Designing a minibinder for a DUF1877 family protein

A tryptophan sits in a loop of our target, a DUF1877 family protein from Pseudoalteromonas, and offers its broad indole ring to whatever settles beside it. The site around it is made almost entirely of loops. We take an 86-residue minibinder and follow a ranked series of its variants against that site.

The target sequence is: MSMIASLKSISESQLSEMIEAPSKLVSYLYDDESGKVCVMDKAWHGIHFLLNGSAWSSVSIEGSIFLGGVPVSDEDVGYGPARYFTAEQTKEISAGLQKISENDLLVKYLSLVEEPEIYPGFEDNEVDRNYITQNFAHLKTFVEGLAKSGDCLLSFMH

The starting binder sequence is: SEDERALAFFRRMIALAKTDEQRNATMRMYYVFKRVVEGNNEYARDILEGFSEEQLRRFFEKHIGAEYAGYFEIFIRRLKRAAAAN

Modelled complex:
């Protein structure tokens, strides 16, 4: 299996329950059908780099969506613990992402191609550029929906 | 076992990390290794198709340290063994 990032909505009350009783978290991430899911596939690290200029650090709350947030627990749900953002933080992330067009994101694309630590690696061609921009557009739409509904955001890799 | 010693080593390096960059990079290496030890041979192949051994060594040296090269050797041998398995 590849290292895939996904985002899932969670209400404030359900998040509180998961923090209090983390044993329910894996079932919520993988079996629950009530939450909305955004599958970022293998686009997450490329998008992370383009938002932050760095493979592993973040310069903004929206840039922290894949590697930041607060662990719900220490439980490994695939490739580490799932991490959450509050409803307020989700609104801040959405506001930050909405300021960035797909063209703005791609300004540093050649730097991404040259970055040796980015999984799974990206090439300077239209297929990879479109893969990045299509997933970024999906990300923006998903987070905006959560911000409007007042949901919290779960971020995890599986 | 050798696998268990390496897993414990990576957990220790995560705990000792001084920056988000170092911690996040070390965590990725740890979870890659953990999945391979748990039998995910396809993931080992995916990693080695995307990154040469030399790139992985430079990654390890940058974020963890060249003084720990013995643990990198455990890591890379295990990935190669998993990638060769059917």
């Amino acid at each position: 299996m590849s290292m895939i990032a996904s985002l899932k909505s969670i209400s404030e009350s359900q998040l509180s329950e998961m923090i209090e009783a983390p044993s329910k978290l894996v079932s919520y991430l993988y079996d629950d059908e009530s939450g909305k899911v955004c599958v970022m596939d293998k686009a997450w690290h490329g998008i992370h780099f383009l938002l932050n200029g760095s493979a592993w650090s973040s310069v903004s709350i929206e840039g922290s969506i894949f590697l930041g947030g607060v662990p719900v627990s220490d439980e490994d749900v695939g490739y580490g613990p799932a991490r959450y953002f509050t409803a307020e933080q989700t609104k801040e992330i959405s506001a930050g992402l909405q300021k960035i067009s797909e063209n703005d994101l791609l300004v540093k694309y050649l730097s991404l191609v040259e970055e040796p630590e980015i999984y799974p690696g990206f090439e300077d061609n239209e297929v990879d550029r479109n893969y990045i921009t299509q997933n970024f557009a999906h990300l923006k739409t998903f987070v905006e929906g959560l911000a409007k509904s007042g949901d919290c955001l779960l971020s995890f890799m599986h | 076992s050798e696998d268990e010693r390496a897993l414990a080593f990576f957990r220790r390096m995560i705990a000792l990390a001084k920056t988000d960059e170092q911690r996040n990079a070390t965590m990725r290496m740890y979870y890659v290794f953990k999945r391979v030890v748990e039998g995910n041979n396809e993931y080992a192949r995916d990693i080695l198709e995307g990154f040469s051994e030399e790139q992985l060594r430079r990654f390890f040296e940058k974020h963890i340290g060249a003084e720990y090269a013995g643990y990198f050797e455990i890591f890379i041998r295990r990935l190669k063994r998993a990638a060769a398995a059917n």

All the structures and binding outcomes here are computational estimates, and none has been measured.

The tryptophan is the target's W56. In the starting model, the binder's second helix runs from W56 to the target loop that carries D76 and Y79. Its third helix meets the target's amino terminus, K42 and Y119, while the following loop and the fourth helix lie against the target's E117. Each step makes one or two substitutions in the best design so far, which we call the template, and is judged against it.

1. The binder's R28, in the second helix, rests on the target's W56 and hydrogen-bonds to the backbone of Y79. Its loop residue F51 lies across the target's E117, I118 and Y119. What happens with R to V at position 28 and F to L at position 51? The variant ranks lower, and the template stays. V28 still reaches W56 but makes no hydrogen bond, and L51 finds no lasting contact. The binder's Y43 also leaves the target's S2 and M3, and its D46 loses a hydrogen bond to Y119. The smaller side chains probably leave the interface underfilled, though we cannot divide the blame between them.

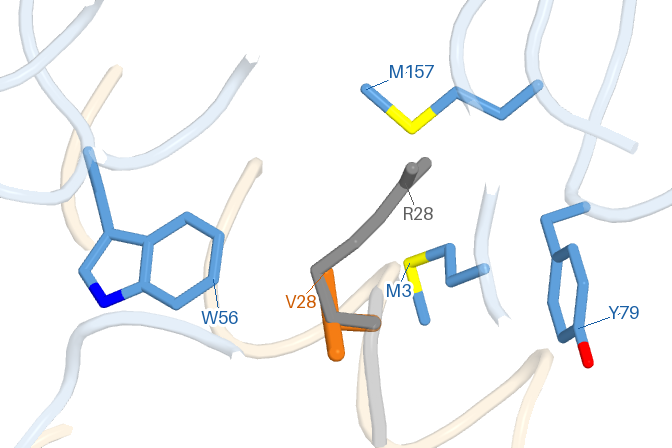
R to V at position 28 is shown near the target's M3, W56 and Y79, with the old side chain in gray, the new one in orange and target residues in blue. Only one of the repeated predictions is pictured each time, with dashes for its possible hydrogen bonds; the text goes by what most predictions agree on, which may be fewer bonds.

2. The binder's M27, in the second helix, has no regular contact with the target, and E42, in the third, only grazes the target's M1. How does the design fare with M to L at position 27 and E to Y at position 42? It ranks about the same, so neither substitution is carried forward. L27 stays out of the interface, and Y42 settles against M1, while the binder's Y43 loses touch with the target's M3. The gain and the loss may offset each other, or packing against the very end of a chain may be worth little.

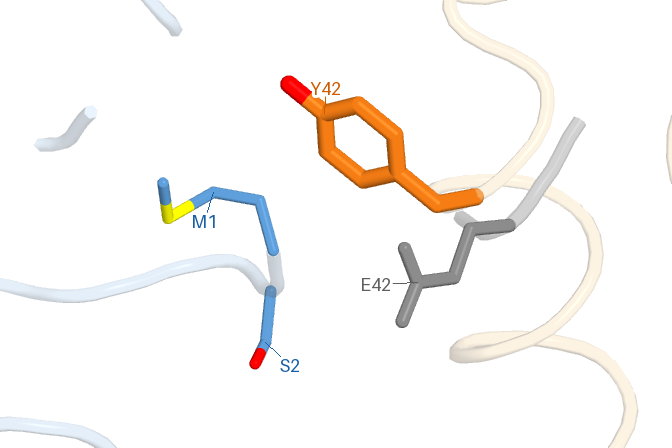
E to Y at position 42 is shown with the target's M1 and S2.

3. In the binder's third helix, D46 forms a salt bridge with the target's K42 and a hydrogen bond with Y119. What should we expect from D to L at position 46? This substitution is predicted to destabilize the complex, and it is set aside. L46 touches the target's M1 and makes neither polar interaction. The binder's Y43 slips off S2 and M3, and its I47 off Y119. Farther away, the binder's Y31 gains contact with the target's P81, but its E38 comes near the like-charged D76. Leucine is close to aspartate in shape, which suggests that the carboxylate is what holds this helix in place.

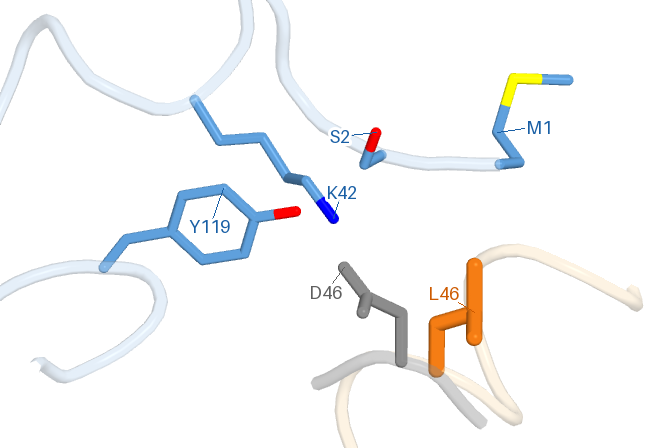
D to L at position 46 is shown with the target's M1, S2, K42 and Y119.

4. The binder's E21 and A25 are a turn apart in the second helix, and both lie against the target's W56. What follows from E to D at position 21 together with A to K at position 25? The variant ranks far lower, and we keep the template. The prediction cannot place this binder reliably, so there are no new contacts to read. A long, charged lysine may not fit where alanine sits against the indole, and aspartate is both shorter than glutamate and less suited to a helix. Either substitution, or both, could be responsible.

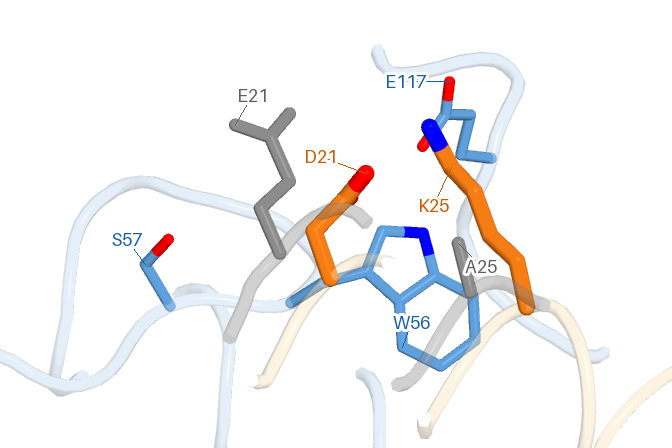
E to D at position 21 and A to K at position 25 are shown with the target's W56, S57 and E117.

5. From the fourth helix, the binder's F59 touches both W56 and E117 of the target. Where does F to M at position 59 leave us? It is predicted to stabilize the complex greatly, and the variant becomes the template. M59 keeps the contact with E117 and gives up W56. Elsewhere, the binder's D46 picks up the target's S2, and its Y43 loses M3. These contacts do not explain so large a gain. One possibility is that flexible methionine lets the surfaces settle together where the rigid ring crowds them.

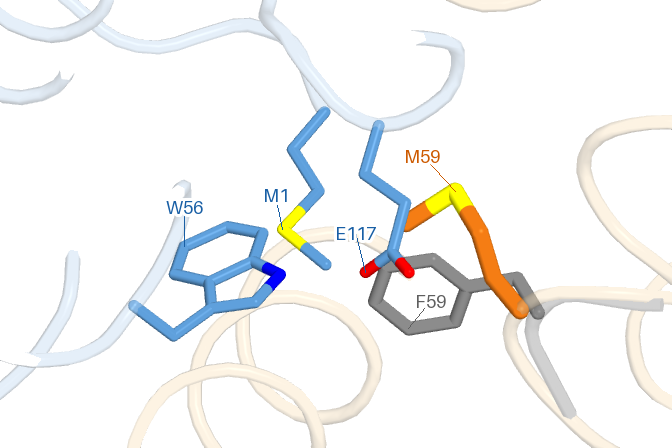
F to M at position 59 is shown with the target's M1, W56 and E117.

6. A turn along the same helix, the binder's K62 makes a salt bridge with the target's E117. What comes of K to N at position 62? The ranking hardly moves, and the template keeps its lysine. N62 hydrogen-bonds to E117, and the binder's Y31 gains contact with the target's P81. The charge pair seems to add little here, perhaps because water competes for both partners.

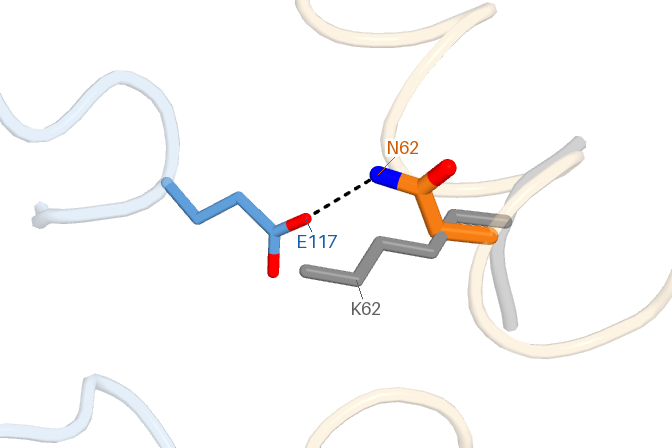
K to N at position 62 is shown with the target's E117.

7. In the present template, the binder's R28 lies against the target's M3 and W56. How does R to F at position 28 compare? It ranks higher, and we carry it forward. F28 keeps both contacts and also reaches the target's Y119. A methionine, a tryptophan and a tyrosine make largely nonpolar surroundings, which probably suit an aromatic ring better than a charged group. The valine of step 1 is nonpolar too, but touches only W56, so reach may matter as well, although that variant also carries a second substitution.

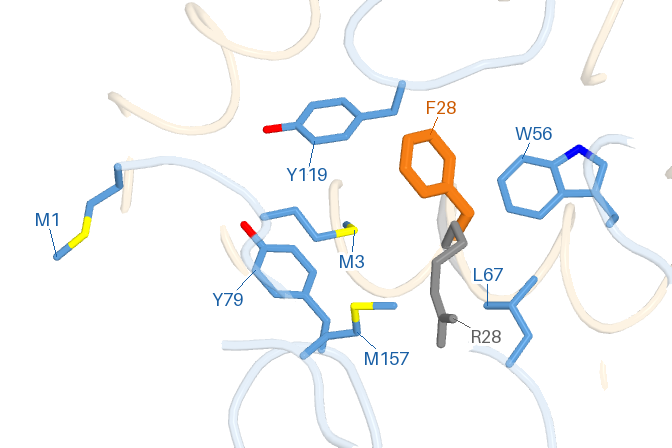
R to F at position 28 is shown among target residues that include M3, W56, Y79 and Y119.

8. The binder's loop residue F51 still covers the target's E117, I118 and Y119. What does F to Y at position 51 do? The predicted stability is essentially unchanged, so phenylalanine stays. Y51 preserves the packing and hydrogen-bonds to the backbone of E117 and Y119. The binder's F28 gains contact with the target's W44, while its Y43 loses S2. The ring probably does the useful work, with the new hydrogen bonds only repaying the cost of taking the hydroxyl out of water.

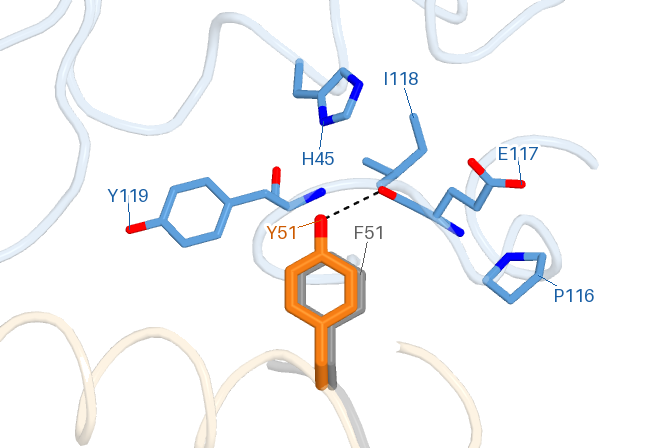
F to Y at position 51 is shown with the target's H45, P116, E117, I118 and Y119.

9. The binder's D20, in the second helix, makes only glancing contact with the target's W56. What is the effect of D to A at position 20? The variant ranks level with the template and is not kept. A20 is just as marginal to W56, and the binder's E42 loses its contact with the target's M1. This position appears too peripheral for the difference in side chain to matter.

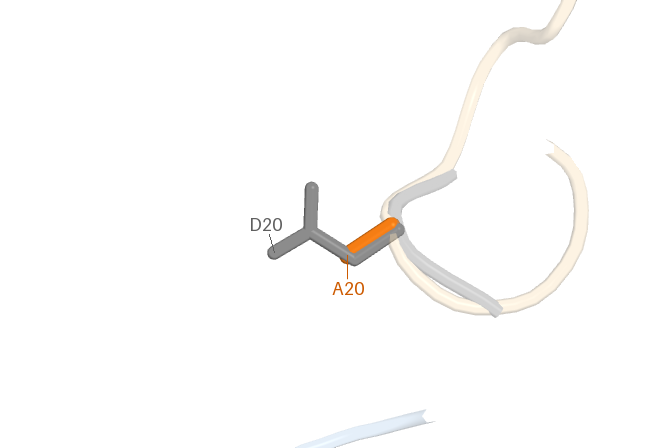
D to A at position 20 is shown, with no target residue near enough to be drawn.

10. We return to the binder's K62 and its salt bridge with the target's E117. How does the complex respond to K to Y at position 62? Its predicted stability stays about the same, and so the template stands. Y62 merely brushes E117. Together with the asparagine of step 6, this suggests that the salt bridge is dispensable, possibly because the binder's neighboring H63 still hydrogen-bonds to the same glutamate.

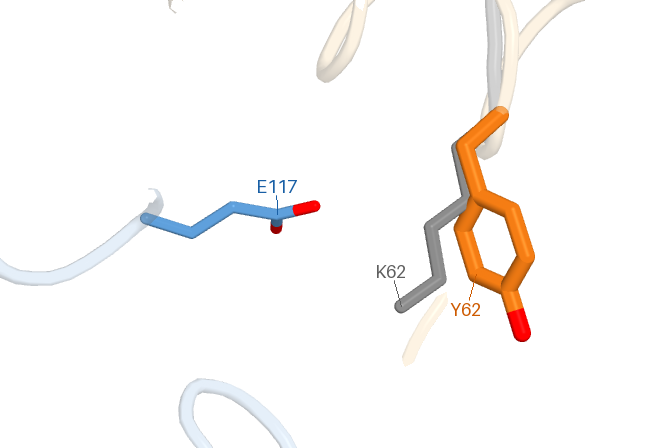
K to Y at position 62 is shown with the target's E117.

11. The binder's V32, in the second helix, scarcely reaches the target's M3 and Y79, while Y43, in the third, lies against M1, S2 and Y79. What do we get from V to F at position 32 with Y to I at position 43? The pair is predicted to stabilize the complex, and both substitutions enter the template. F32 now sits against M3 and Y79, and I43 keeps S2 and Y79 while releasing M1. The binder's F28 also gains the target's W44, and its Y31 gains P81. The smaller residue at 43 may make room for the larger one at 32, but neither is tested alone, so the credit belongs to the pair.

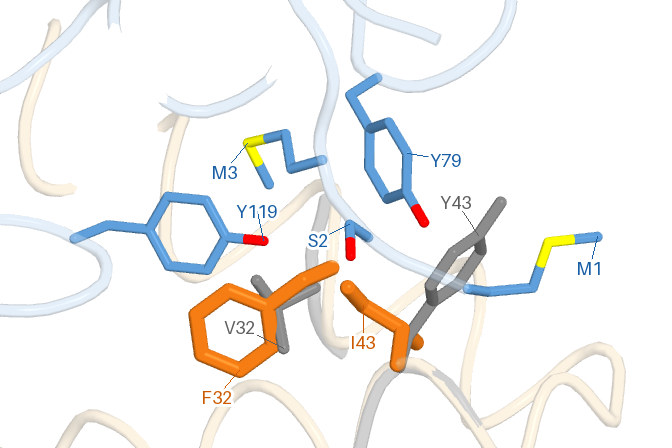
V to F at position 32 and Y to I at position 43 are shown with the target's M1, S2, M3, Y79 and Y119.

12. The binder's A25 rests on the target's W56. Farther along the second helix, R35 now forms a salt bridge with the target's D76, hydrogen-bonds to the backbone of G78 and leans on Y79. What about A to M at position 25 with R to K at position 35? The ranking is much the same, and neither is retained. M25 still lies on W56. K35 loses the salt bridge but keeps the hydrogen bond, and it lies against G78 and Y79. Position 25 can apparently hold a longer side chain, so size alone is unlikely to explain step 4.

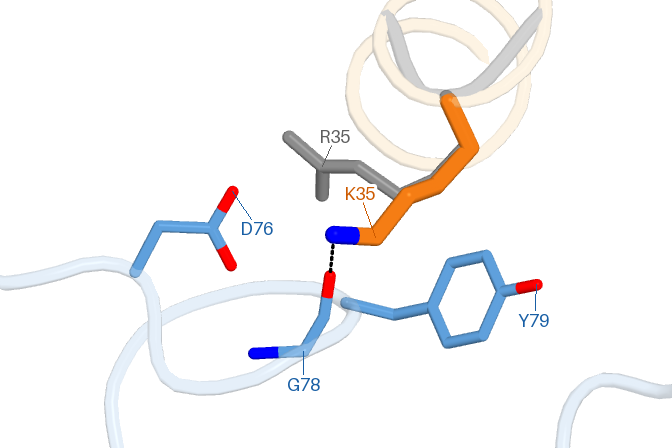
R to K at position 35 is shown with the target's D76, G78 and Y79.

13. In this template, the binder's E42 rests against the target's M1. How does E to D at position 42 turn out? It ranks alongside the template, which stays as it is. D42 keeps both the charge and the contact despite its shorter reach. With the tyrosine of step 2 also tolerated, this part of the third helix seems to ask little of its side chain.

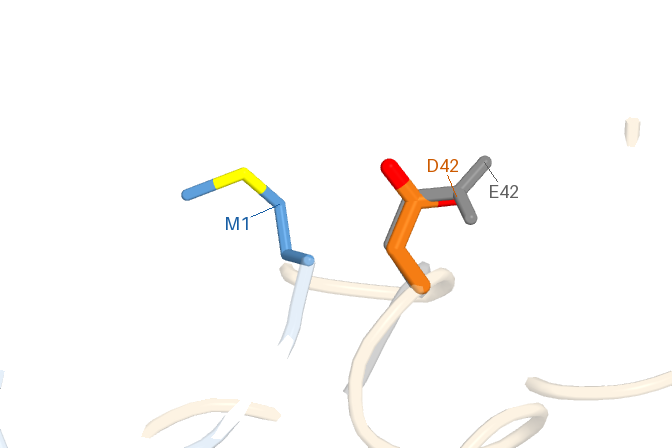
E to D at position 42 is shown with the target's M1.

14. The binder's Q55, in the fourth helix, just skims the target's P116. What would you predict for Q to M at position 55? The computed stability shows no clear change, and glutamine stays. M55 makes no persistent contact with the target. A nonpolar side chain presumably helps only when it has a surface to bury itself against, and this one finds none across the interface.

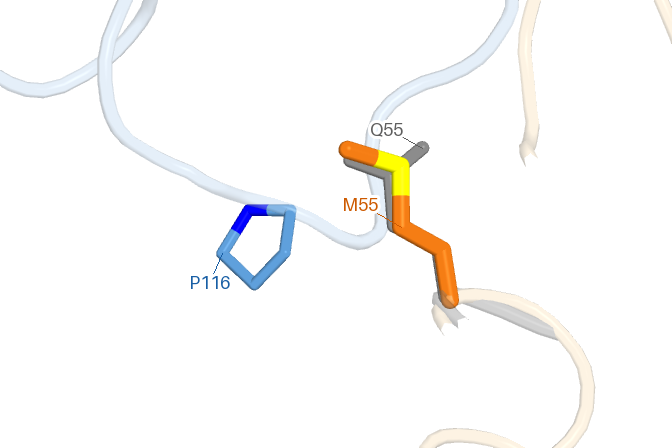
Q to M at position 55 is shown with the target's P116.

15. In the second helix, the binder's K34 forms a salt bridge with the target's D76. Where does K to F at position 34 rank? It comes out about even with the template and is not adopted. F34 hardly meets D76. The binder's R35 gains packing against the target's G78, while its F32 loses Y79. Since R35 also pairs with D76, it may cover for the missing lysine, as K34 may cover for the missing arginine in step 12.

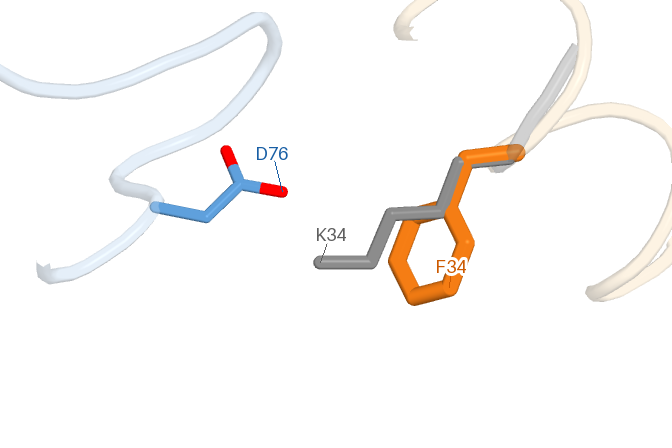
K to F at position 34 is shown with the target's D76.

The best design overall is the template from step 11, which ranks far higher than the start. It carries R to F at position 28, V to F at position 32, Y to I at position 43 and F to M at position 59.

Its sequence is: SEDERALAFFRRMIALAKTDEQRNATMFMYYFFKRVVEGNNEIARDILEGFSEEQLRRMFEKHIGAEYAGYFEIFIRRLKRAAAAN

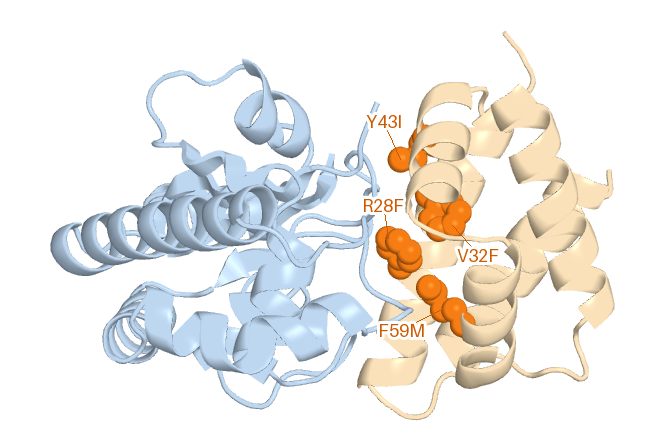
The whole final complex is shown with the target in pale blue, the binder in pale orange and the side chains that differ from the start as orange spheres.

What, then, does this target want from a binder? The predictions favor a nonpolar center, with the binder's F28 among the target's M3, W44, W56 and Y119, and with F32 and I43 together against Y79. They strongly favor methionine over phenylalanine at position 59, beside the target's E117. At position 46 they favor aspartate, whose carboxylate engages the target's K42 and Y119, and at position 51 they accept either phenylalanine or tyrosine. Around these, the modelled interface keeps the binder's E21, N24 and A25 on W56, Y31 and R35 on the Y79 loop, I47 on Y119 and H63 on E117, although positions 24, 31, 47 and 63 are never varied.

The predictions are indifferent to the substitutions tried at binder positions 20, 27, 34, 35, 42, 55 and 62, even where a salt bridge is lost. They argue against leucine at 46, against shrinking 28 and 51 together to smaller aliphatic residues, and most strongly against combining aspartate at 21 with lysine at 25, next to the target's W56.